# Designing a minibinder against a DUF7793 protein

The target is a DUF7793 domain-containing protein from Herpetosiphon.

Target sequence: MTMYSRQIDAQTRTAQFSYDPRGILWIISLPAAQESPADATENVAVMQRLLANRPNSAVILDMRALEAIDREARHIYTSGDTKFPTRALAIVVESATSRITGNLYMTISRGSGRPTRMFQTPADAEIWAVNQLN

Starting binder sequence: SNMSAEEFARRLQKAIRENDADEILELYDFLKEASPEKLKEIKAKLQEAAREDWDPERINDTISAIKILLGE

The predicted pose of the binder on its target:
């Protein structure tokens, strides 16, 4: 088991962002997050900024604490998915709601040819994501 | 208001082929509101479609979402 967050590079109302030296962007839902369209817009802007000039990154999206996400917020995330040159997307889920949301994101993300996989723990997601970067 | 399982499968396969993220999102919204009976019908049609598809991975992703909605 390895650490998956040490330094917070940004925090929004709904999520915490950390970029580690291995080339992994960790995006972790804050406790009880309920995402509006404004939250999704903010989170996309942060992700774009952190991935700028980092074309060989993987993303770990840990949605375990996510409680709700508005329909338009989902639209904002899915309409911009192919604009990031990321090598892989790992999605960490727990509840039935987060698992269904994860399947949606996998279906869309895989359409761009990006390796995408769902996990129940951040440790397993980390192992897989590191392997995709090698 | 009450899309048939066959229509759902047709729309999903088209959306997958065209990488139409908006349509995929709309279909998932439909699944979240569908009755268990409708979900079972859709699952059966998608299982048929997956057997005939060149690359069924994204059809299988949606089958998995339906199984979660059904508590399977």
């Amino acid at each position: 088991m390895t650490m998956y967050s040490r330094q917070i590079d940004a925090q929004t109302r709904t999520a915490q962002f950390s970029y580690d030296p291995r080339g992994i962007l960790w995006i972790i839902s804050l406790p009880a997050a309920q995402e509006s369209p404004a939250d999704a817009t903010e989170n996309v802007a942060v992700m774009q900024r952190l991935l700028a000039n980092r074309p060989n990154s993987a993303v770990i999206l840990d949605m375990r604490a996510l409680e709700a996400i508005d329909r338009e917020a989902r639209h904002i995330y899915t309409s911009g998915d192919t604009k990031f040159p990321t090598r892989a997307l790992a999605i960490v889920v727990e509840s039935a709601t987060s698992r269904i949301t994860g399947n949606l994101y996998m279906t869309i993300s895989r359409g761009s040819g990006r390796p995408t996989r769902m996990f129940q723990t951040p440790a397993d997601a980390e192992i897989w994501a590191v392997n995709q970067l090698n | 208001s009450n899309m048939s399982a066959e229509e759902f499968a047709r729309r999903l396969q088209k959306a997958i082929r065209e990488n139409d993220a908006d349509e995929i999102l709309e279909l998932y919204d439909f699944l979240k509101e569908a009755s268990p009976e409708k979900l079972k019908e859709i699952k059966a049609k998608l299982q048929e479609a997956a057997r005939e598809d060149w690359d069924p991975e994204r059809i299988n992703d949606t089958i998995s979402a339906i199984k979660i909605l059904l508590g399977e």

Every structure and outcome here is a computed prediction, with no laboratory measurement behind it.

## The loop before helix 4 and the two contact helices

When Trp54Pro is introduced, the predicted complex with the target is essentially no different. Binder position 54 lies in a loop, and neither tryptophan nor proline makes a lasting contact with the target, which probably explains why so drastic a swap is tolerated. The starting sequence remains the working design, on which each mutant is built until one improves on it.

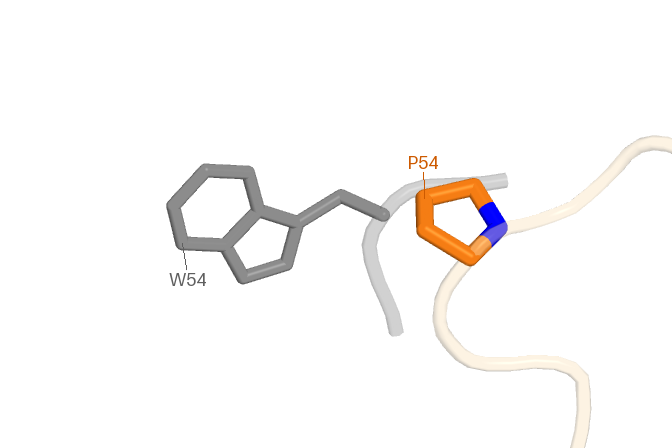
Trp54Pro, with the old side chain in gray and the new one in orange; target residues, blue in the close-ups, are too distant to be drawn here. Only one of the repeated predictions is pictured each time, with dashes for its possible hydrogen bonds; the text goes by what most predictions agree on, which may be fewer bonds.

Predicted binding strength for the Arg58Leu mutant is far lower than for the working design. Arg58, on binder helix 4, lies against the target's Thr107, Arg110 and Gly111, whereas the leucine mutant has no reliable placement on the target. A short, branched side chain may lack the reach or polarity this site needs. Arg58 stays.

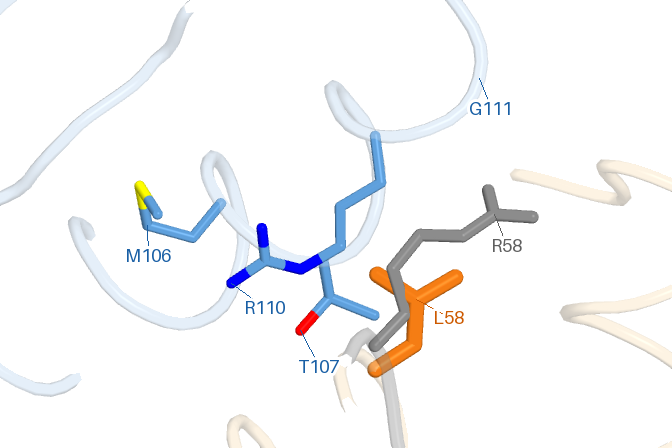
Arg58Leu beside target residues Met106, Thr107, Arg110 and Gly111.

Here is the call for Leu25Met: predicted binding is flat. Leu25, on binder helix 2, rests against the target's Arg74 and His75. Methionine keeps both contacts and also reaches target Leu104. One aliphatic side chain seems to serve about as well as the other, and leucine is retained.

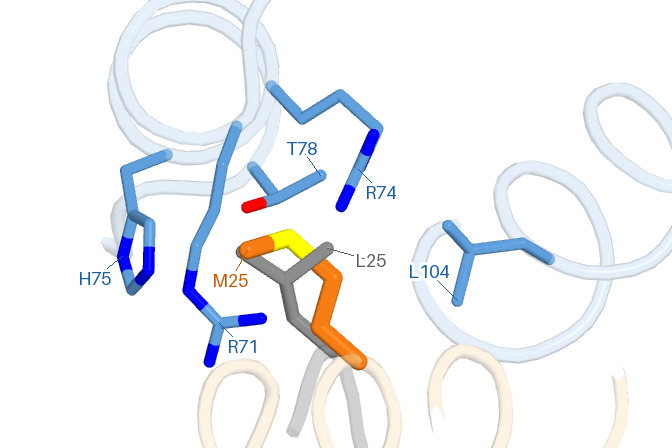
Leu25Met among target residues Arg71, Arg74, His75, Thr78 and Leu104.

Our calculations indicate that Ala21Leu + Asp61Lys strongly disfavors complex formation. In the working design, Ala21 on helix 2 touches target Ile108, and Asp61 on helix 4 forms a salt bridge with target Arg110. The mutant cannot be positioned with confidence and is dropped. Leucine may crowd a spot suited to alanine, and lysine may repel Arg110, but the two effects cannot be separated.

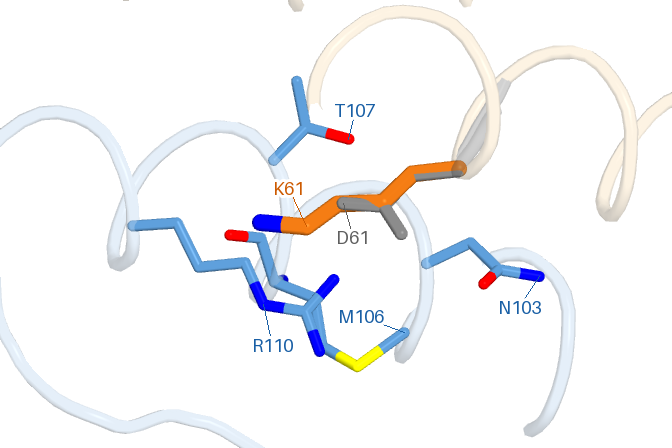
Asp61Lys, overlaid on the earlier design's pose, near target Asn103, Met106, Thr107 and Arg110.

Asp22Glu + Arg58Leu is expected to make a far poorer binder than the working design. Asp22 on binder helix 2 hydrogen-bonds to target His75, but the mutant's pose is too uncertain to show whether the longer glutamate does the same. Arg58Leu alone already causes a large predicted loss, so we learn little about position 22. Neither mutation is kept.

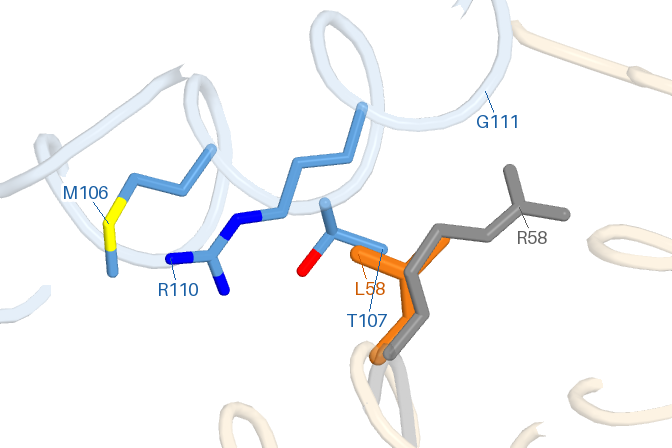
Arg58Leu from the double mutant, overlaid on the earlier design's pose, near target Met106, Thr107, Arg110 and Gly111.

## The middle of helix 2 and its partners on helix 4

When Asp29Ile is introduced, the modelled complex is much weaker. Asp29 on binder helix 2 lies against target Arg71 and forms salt bridges with both Arg71 and Arg74. With isoleucine, no dependable binding arrangement emerges. The likely reason is that a hydrocarbon side chain offers those two positive charges no partner, and the aspartate is retained.

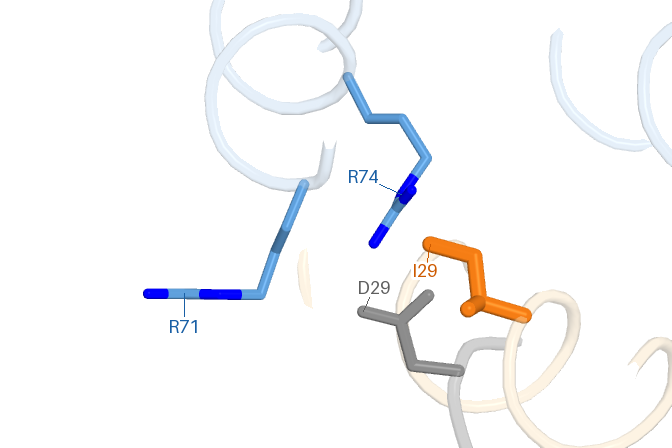
Asp29Ile facing target Arg71 and Arg74.

Computed binding strength for Tyr28Lys + Leu69Gln falls far below that of the working design. Tyr28 on binder helix 2 contacts target Asn103 and Leu104, while Leu69 on helix 4 covers target Ile100. The mutant has no well-defined pose and is set aside. Both mutations bring strongly polar groups to a largely nonpolar surface, and either or both could be responsible.

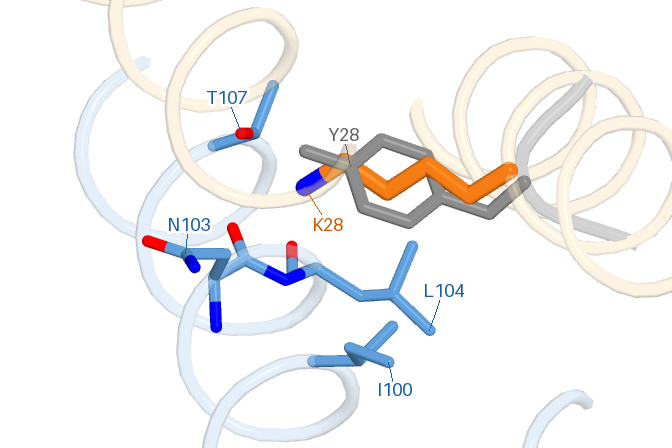
Tyr28Lys, overlaid on the earlier design's pose, near target Ile100, Asn103, Leu104 and Thr107.

For Tyr28Leu, the call is that predicted binding is down. Leucine still meets target Leu104 but no longer reaches Asn103. Nearby, binder Ile24 loses contact with target Ile108 and binder Asp29 stops packing against target Arg71, although binder Asp22 settles against target His75. Leucine appears to be only a partial substitute for the ring in this setting, so Tyr28 stays.

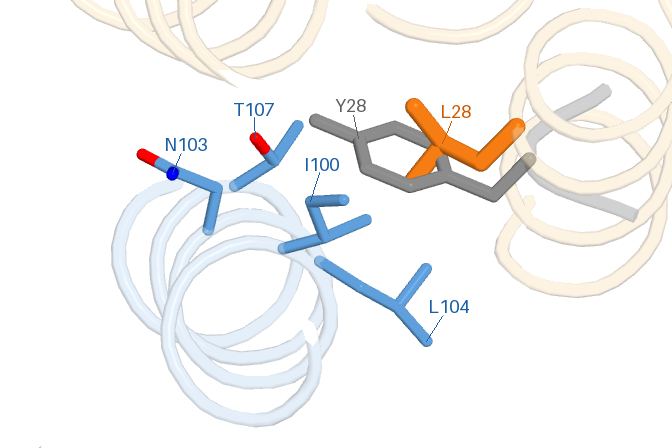
Tyr28Leu beside target Ile100, Asn103, Leu104 and Thr107.

The calculations indicate that Tyr28Thr heavily disfavors complex formation. Where tyrosine lies against target Asn103 and Leu104, threonine yields no trustworthy pose to inspect. It is polar and branches close to the backbone, so it may suit neither the nonpolar Leu104 nor its own helix. The mutation is discarded.

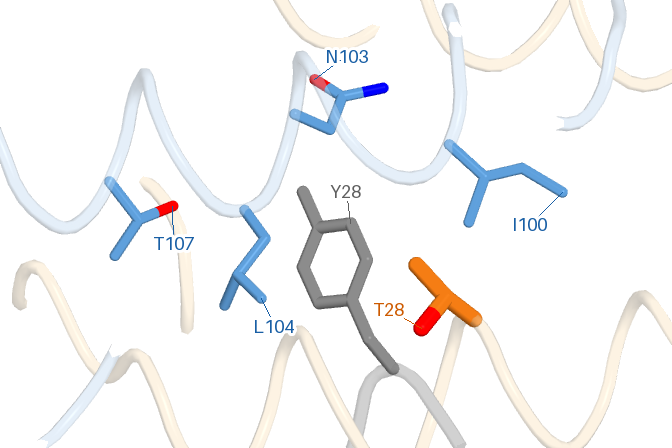
Tyr28Thr with target Ile100, Asn103, Leu104 and Thr107.

With Glu57Ala, the binder is predicted to be on par with the working design. Glu57 on binder helix 4 lies along target Arg110 and forms a salt bridge with it, while alanine only grazes that residue. This bridge seems to contribute little, as is common when water competes for a charged pair. With no gain to carry forward, Glu57 remains.

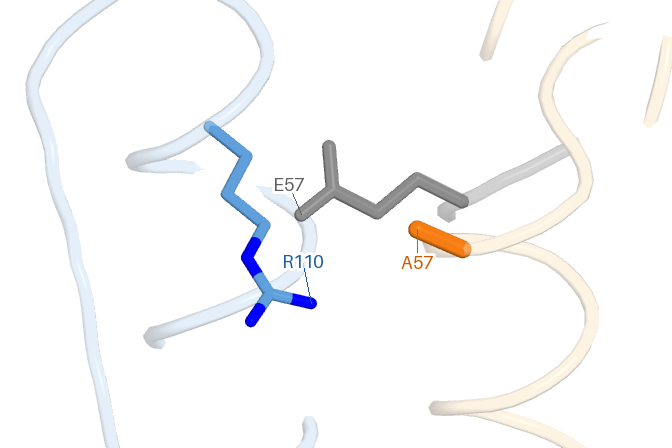
Glu57Ala next to target Arg110.

When Tyr28Arg is introduced, the predicted complex is far weaker. No convincing arrangement replaces the tyrosine's contacts with target Asn103 and Leu104. Arginine has ample length, which suggests that the trouble lies in bringing a positive charge to a nonpolar patch. The working design is unchanged.

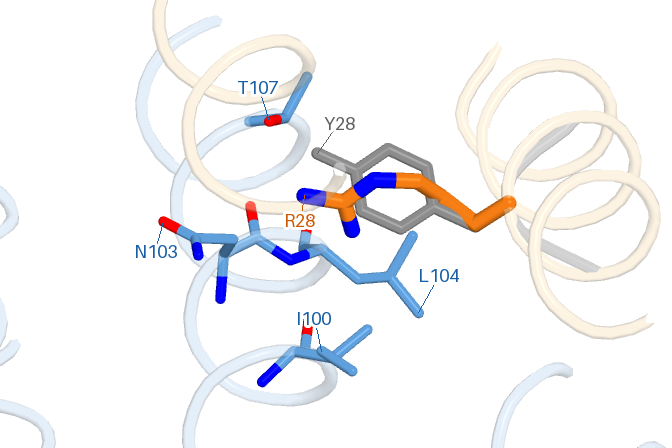
Tyr28Arg, overlaid on the earlier design's pose, near target Ile100, Asn103, Leu104 and Thr107.

Modelled binding strength for Leu25Phe is lower than for the working design. Phenylalanine keeps the leucine's contact with target Arg74, loses His75, and reaches Thr78, Leu104, Tyr105 and Ile108. Binder Asp61 gains contacts with target Thr107 and Arg110, but binder Asn19 and Asp29 lose their packing against target Gly111 and Arg71, respectively. The rigid ring may shift how the binder sits, so touching more residues need not help. Leu25 stays.

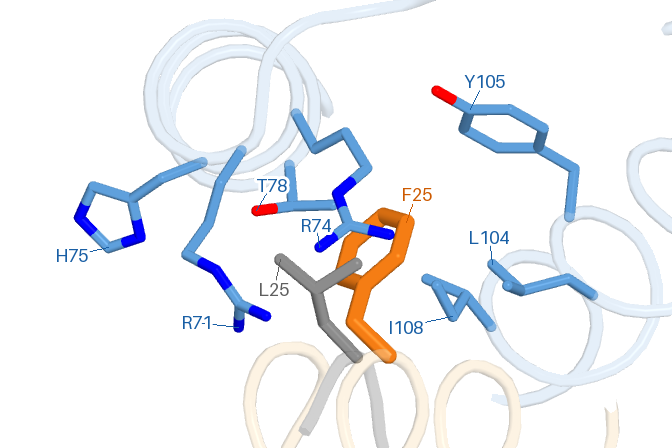
Leu25Phe among target residues including Arg74, His75, Thr78, Leu104, Tyr105 and Ile108.

## Helix 4 along the target's Ala96 to Arg110

Here is the call for Glu57Arg + Ile68Ala: predicted binding is sharply down. Binder Glu57 pairs with target Arg110, and Ile68, farther along helix 4, nestles against target Ala96, Arg99 and Ile100. The mutant has no reliable placement and is not kept. Charge repulsion at position 57 and lost nonpolar packing at position 68 are both plausible, and the neutral result with Glu57Ala does not tell us what reversing that charge costs.

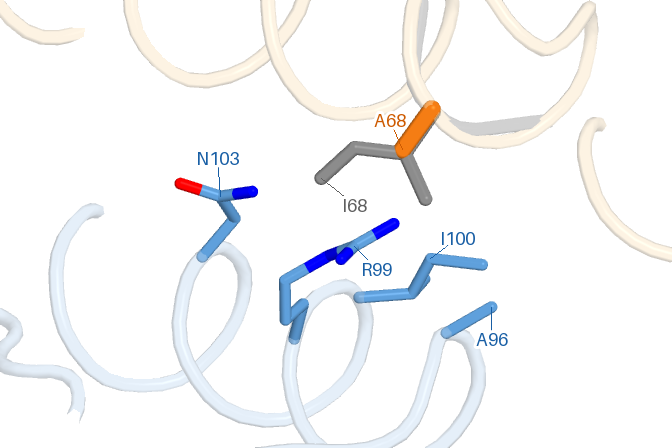
Ile68Ala, overlaid on the earlier design's pose, near target Ala96, Arg99, Ile100 and Asn103.

Our calculations indicate that Ser64Ala + Ala65Ser favors complex formation. On binder helix 4, position 64 only brushes target Asn103 before and after. Ala65 rests against Asn103, whereas Ser65 hydrogen-bonds to it and also touches target Ile100. Meanwhile binder Tyr28 loses contact with Asn103, and binder Arg58 with target Gly111. The new hydrogen bond may help, and alanine at 64 may steady the helix, but neither mutation is tested alone. Both enter the working design.

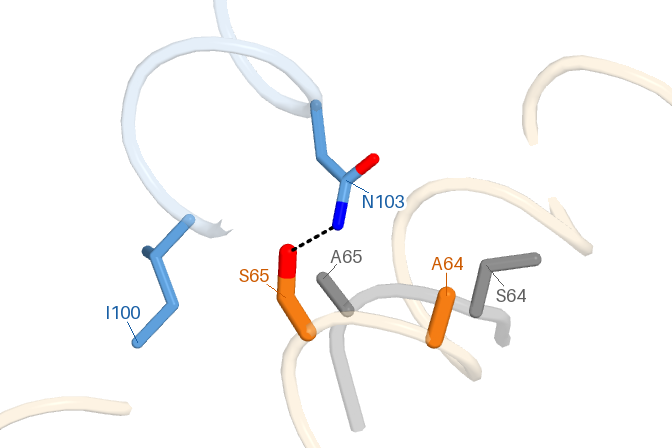
Ser64Ala + Ala65Ser beside target Ile100 and Asn103.

## Around the target's Arg71, Arg74 and Arg110

With Asp29Arg, the binder is expected to be far poorer than the new working design. The mutation removes the carboxylate that bridges target Arg71 and Arg74, and no credible pose results. Repulsion may add to the damage, but uncharged isoleucine also fares badly here, which points to a need for the negative charge itself. Asp29 is retained.

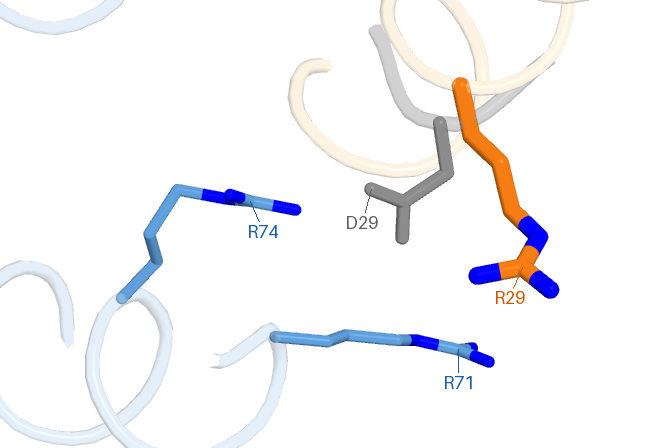
Asp29Arg facing target Arg71 and Arg74.

When Leu25Phe + Glu57Tyr is introduced, the computed complex is much weaker. In the current working design, Leu25 touches target Arg74, His75, Thr78 and Leu104; phenylalanine gives up His75 and Thr78 and picks up Ile108. Binder Tyr57 lies against target Arg110 but cannot form the salt bridge.

As with Leu25Phe alone, binder Asp61 gains a hydrogen bond to the backbone of target Thr107, while binder Asn19 leaves target Gly111 and binder Asp29 stops packing against target Arg71. The recurrence suggests that phenylalanine again displaces the binder, though the tyrosine's share of the loss is unknown. Both mutations are dropped.

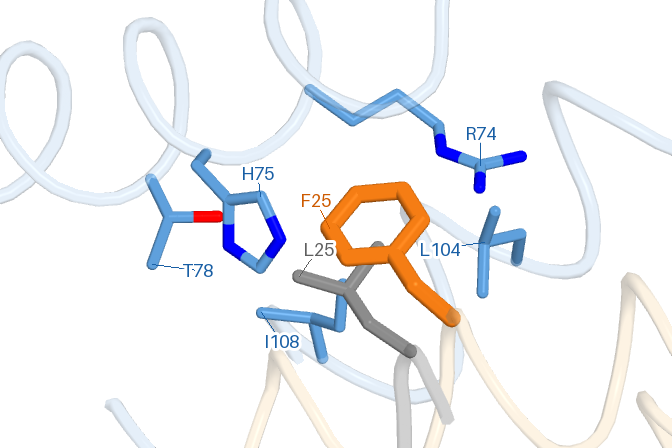
Leu25Phe from the double mutant, with target Arg74, His75, Thr78, Leu104 and Ile108.

Predicted binding strength for Asp61Tyr is higher than for the working design. Asp61 on binder helix 4 hydrogen-bonds to target Thr107 and pairs with Arg110. Tyrosine trades these for packing against target Asn103, Met106 and the strand residue Met118, and methionines are good partners for an aromatic ring.

The surroundings adjust too. Binder Asp55 now forms a salt bridge with target Arg110, and binder Arg58 hydrogen-bonds to the backbone of target Thr107, though it also nears the like charge of Arg110. Binder Asn19 loses its contacts with target Gly111, and binder Glu57 its packing against Arg110. The newly covered nonpolar surface plausibly outweighs these costs, and Tyr61 joins the working design.

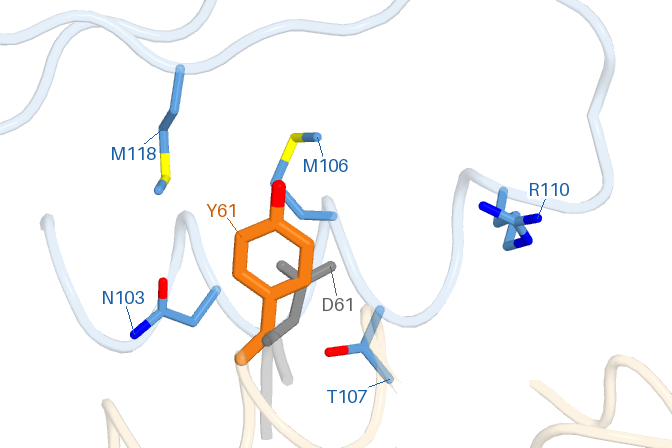
Asp61Tyr among target Asn103, Met106, Thr107, Arg110 and Met118.

## Helix 2 across the target's Ile100 to Ile108

For Ile24Phe + Tyr28Ala, the call is that predicted binding is about level. Binder Phe24 contacts target Thr107 and Ile108, just as isoleucine does. Binder Tyr28 by now touches target Ile100 and Leu104, and alanine keeps only Leu104. Binder Glu57 regains its packing against target Arg110, while binder Arg58 loses its hydrogen bond to Thr107.

A ring at position 28 is therefore not always required. The larger residue at 24 may compensate, the adopted helix 4 mutations may make the site more forgiving, or a small, nonpolar helix former may simply be tolerated. The pair is not carried forward.

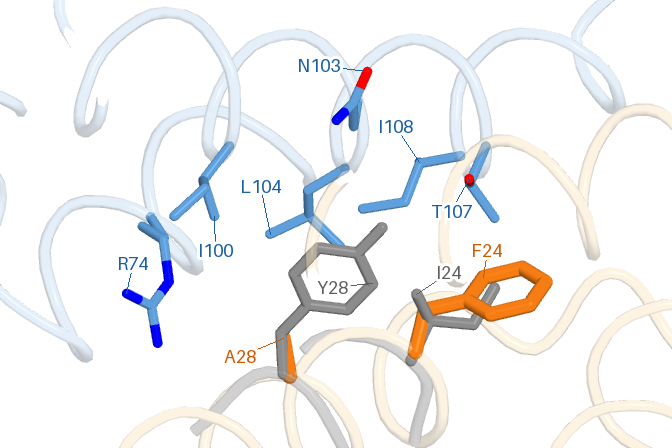
Ile24Phe + Tyr28Ala with target Arg74, Ile100, Asn103, Leu104, Thr107 and Ile108.

Lys32Tyr is predicted to make a better binder than the working design. Lys32 on binder helix 2 holds a positive charge close to target Arg74. Tyrosine removes that charge and lies against both Arg74 and target Ile100. Relief of repulsion and added packing probably both contribute, although this mutant cannot distinguish them. Tyr32 is adopted.

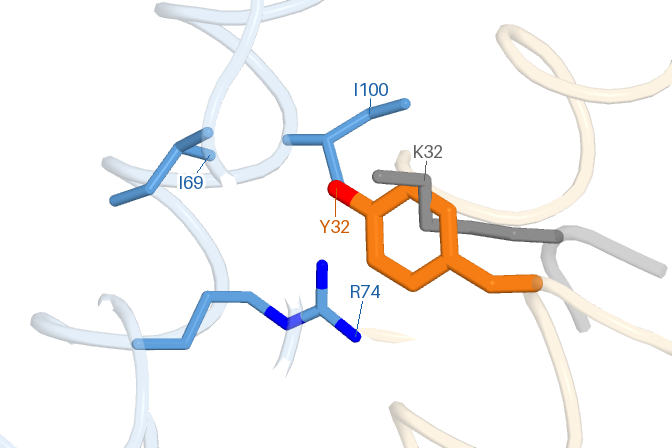
Lys32Tyr beside target Ile69, Arg74 and Ile100.

## The whole interface

The best design overall carries Lys32Tyr + Asp61Tyr + Ser64Ala + Ala65Ser. It is predicted to bind far better than the starting design, and its interface is modelled with confidence.

Final binder sequence: SNMSAEEFARRLQKAIRENDADEILELYDFLYEASPEKLKEIKAKLQEAAREDWDPERINYTIASIKILLGE

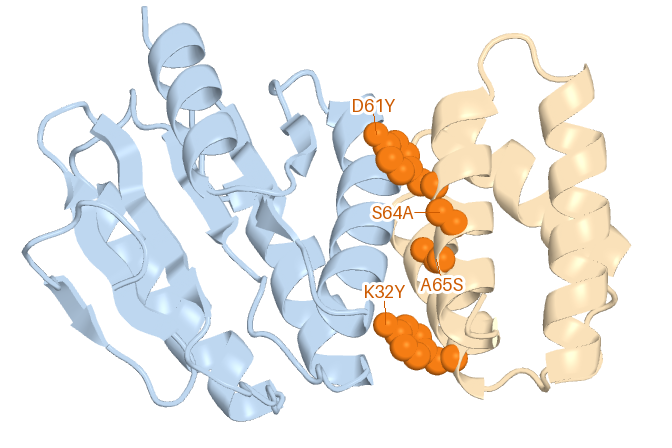
The whole final complex, with the target in pale blue, the binder in pale orange and the side chains that differ from the start as orange spheres.

On binder helix 2, the predictions favor aspartate at 29 to pair with target Arg71 and Arg74, and tyrosine over lysine at 32, beside Arg74 and Ile100. Position 25 suits leucine or methionine. Binder Ala21, Ile24 and Tyr28 cover the largely nonpolar stretch formed by target Ile100, Leu104, Thr107 and Ile108. Tyrosine outperforms every single replacement tried at 28, although alanine there is tolerated alongside Phe24 in a later design.

On binder helix 4, they favor arginine at 58 against target Thr107 and Arg110, tyrosine at 61 against target Met106 and Met118, and Ala64 together with Ser65, whose hydroxyl can bond to target Asn103. Binder Ile68 and Leu69 supply nonpolar packing around target Ile100, though the case for keeping them comes only from double mutants. Proline at 54 and alanine at 57 make little difference.

The predictions argue against removing the negative charge at 29, placing phenylalanine at 25, putting threonine or a positive charge at 28, and shortening Arg58 to leucine. Overall, they favor a binder that satisfies the target's Arg71 and Arg74 with an acidic side chain and covers the neighboring nonpolar surface without crowding it.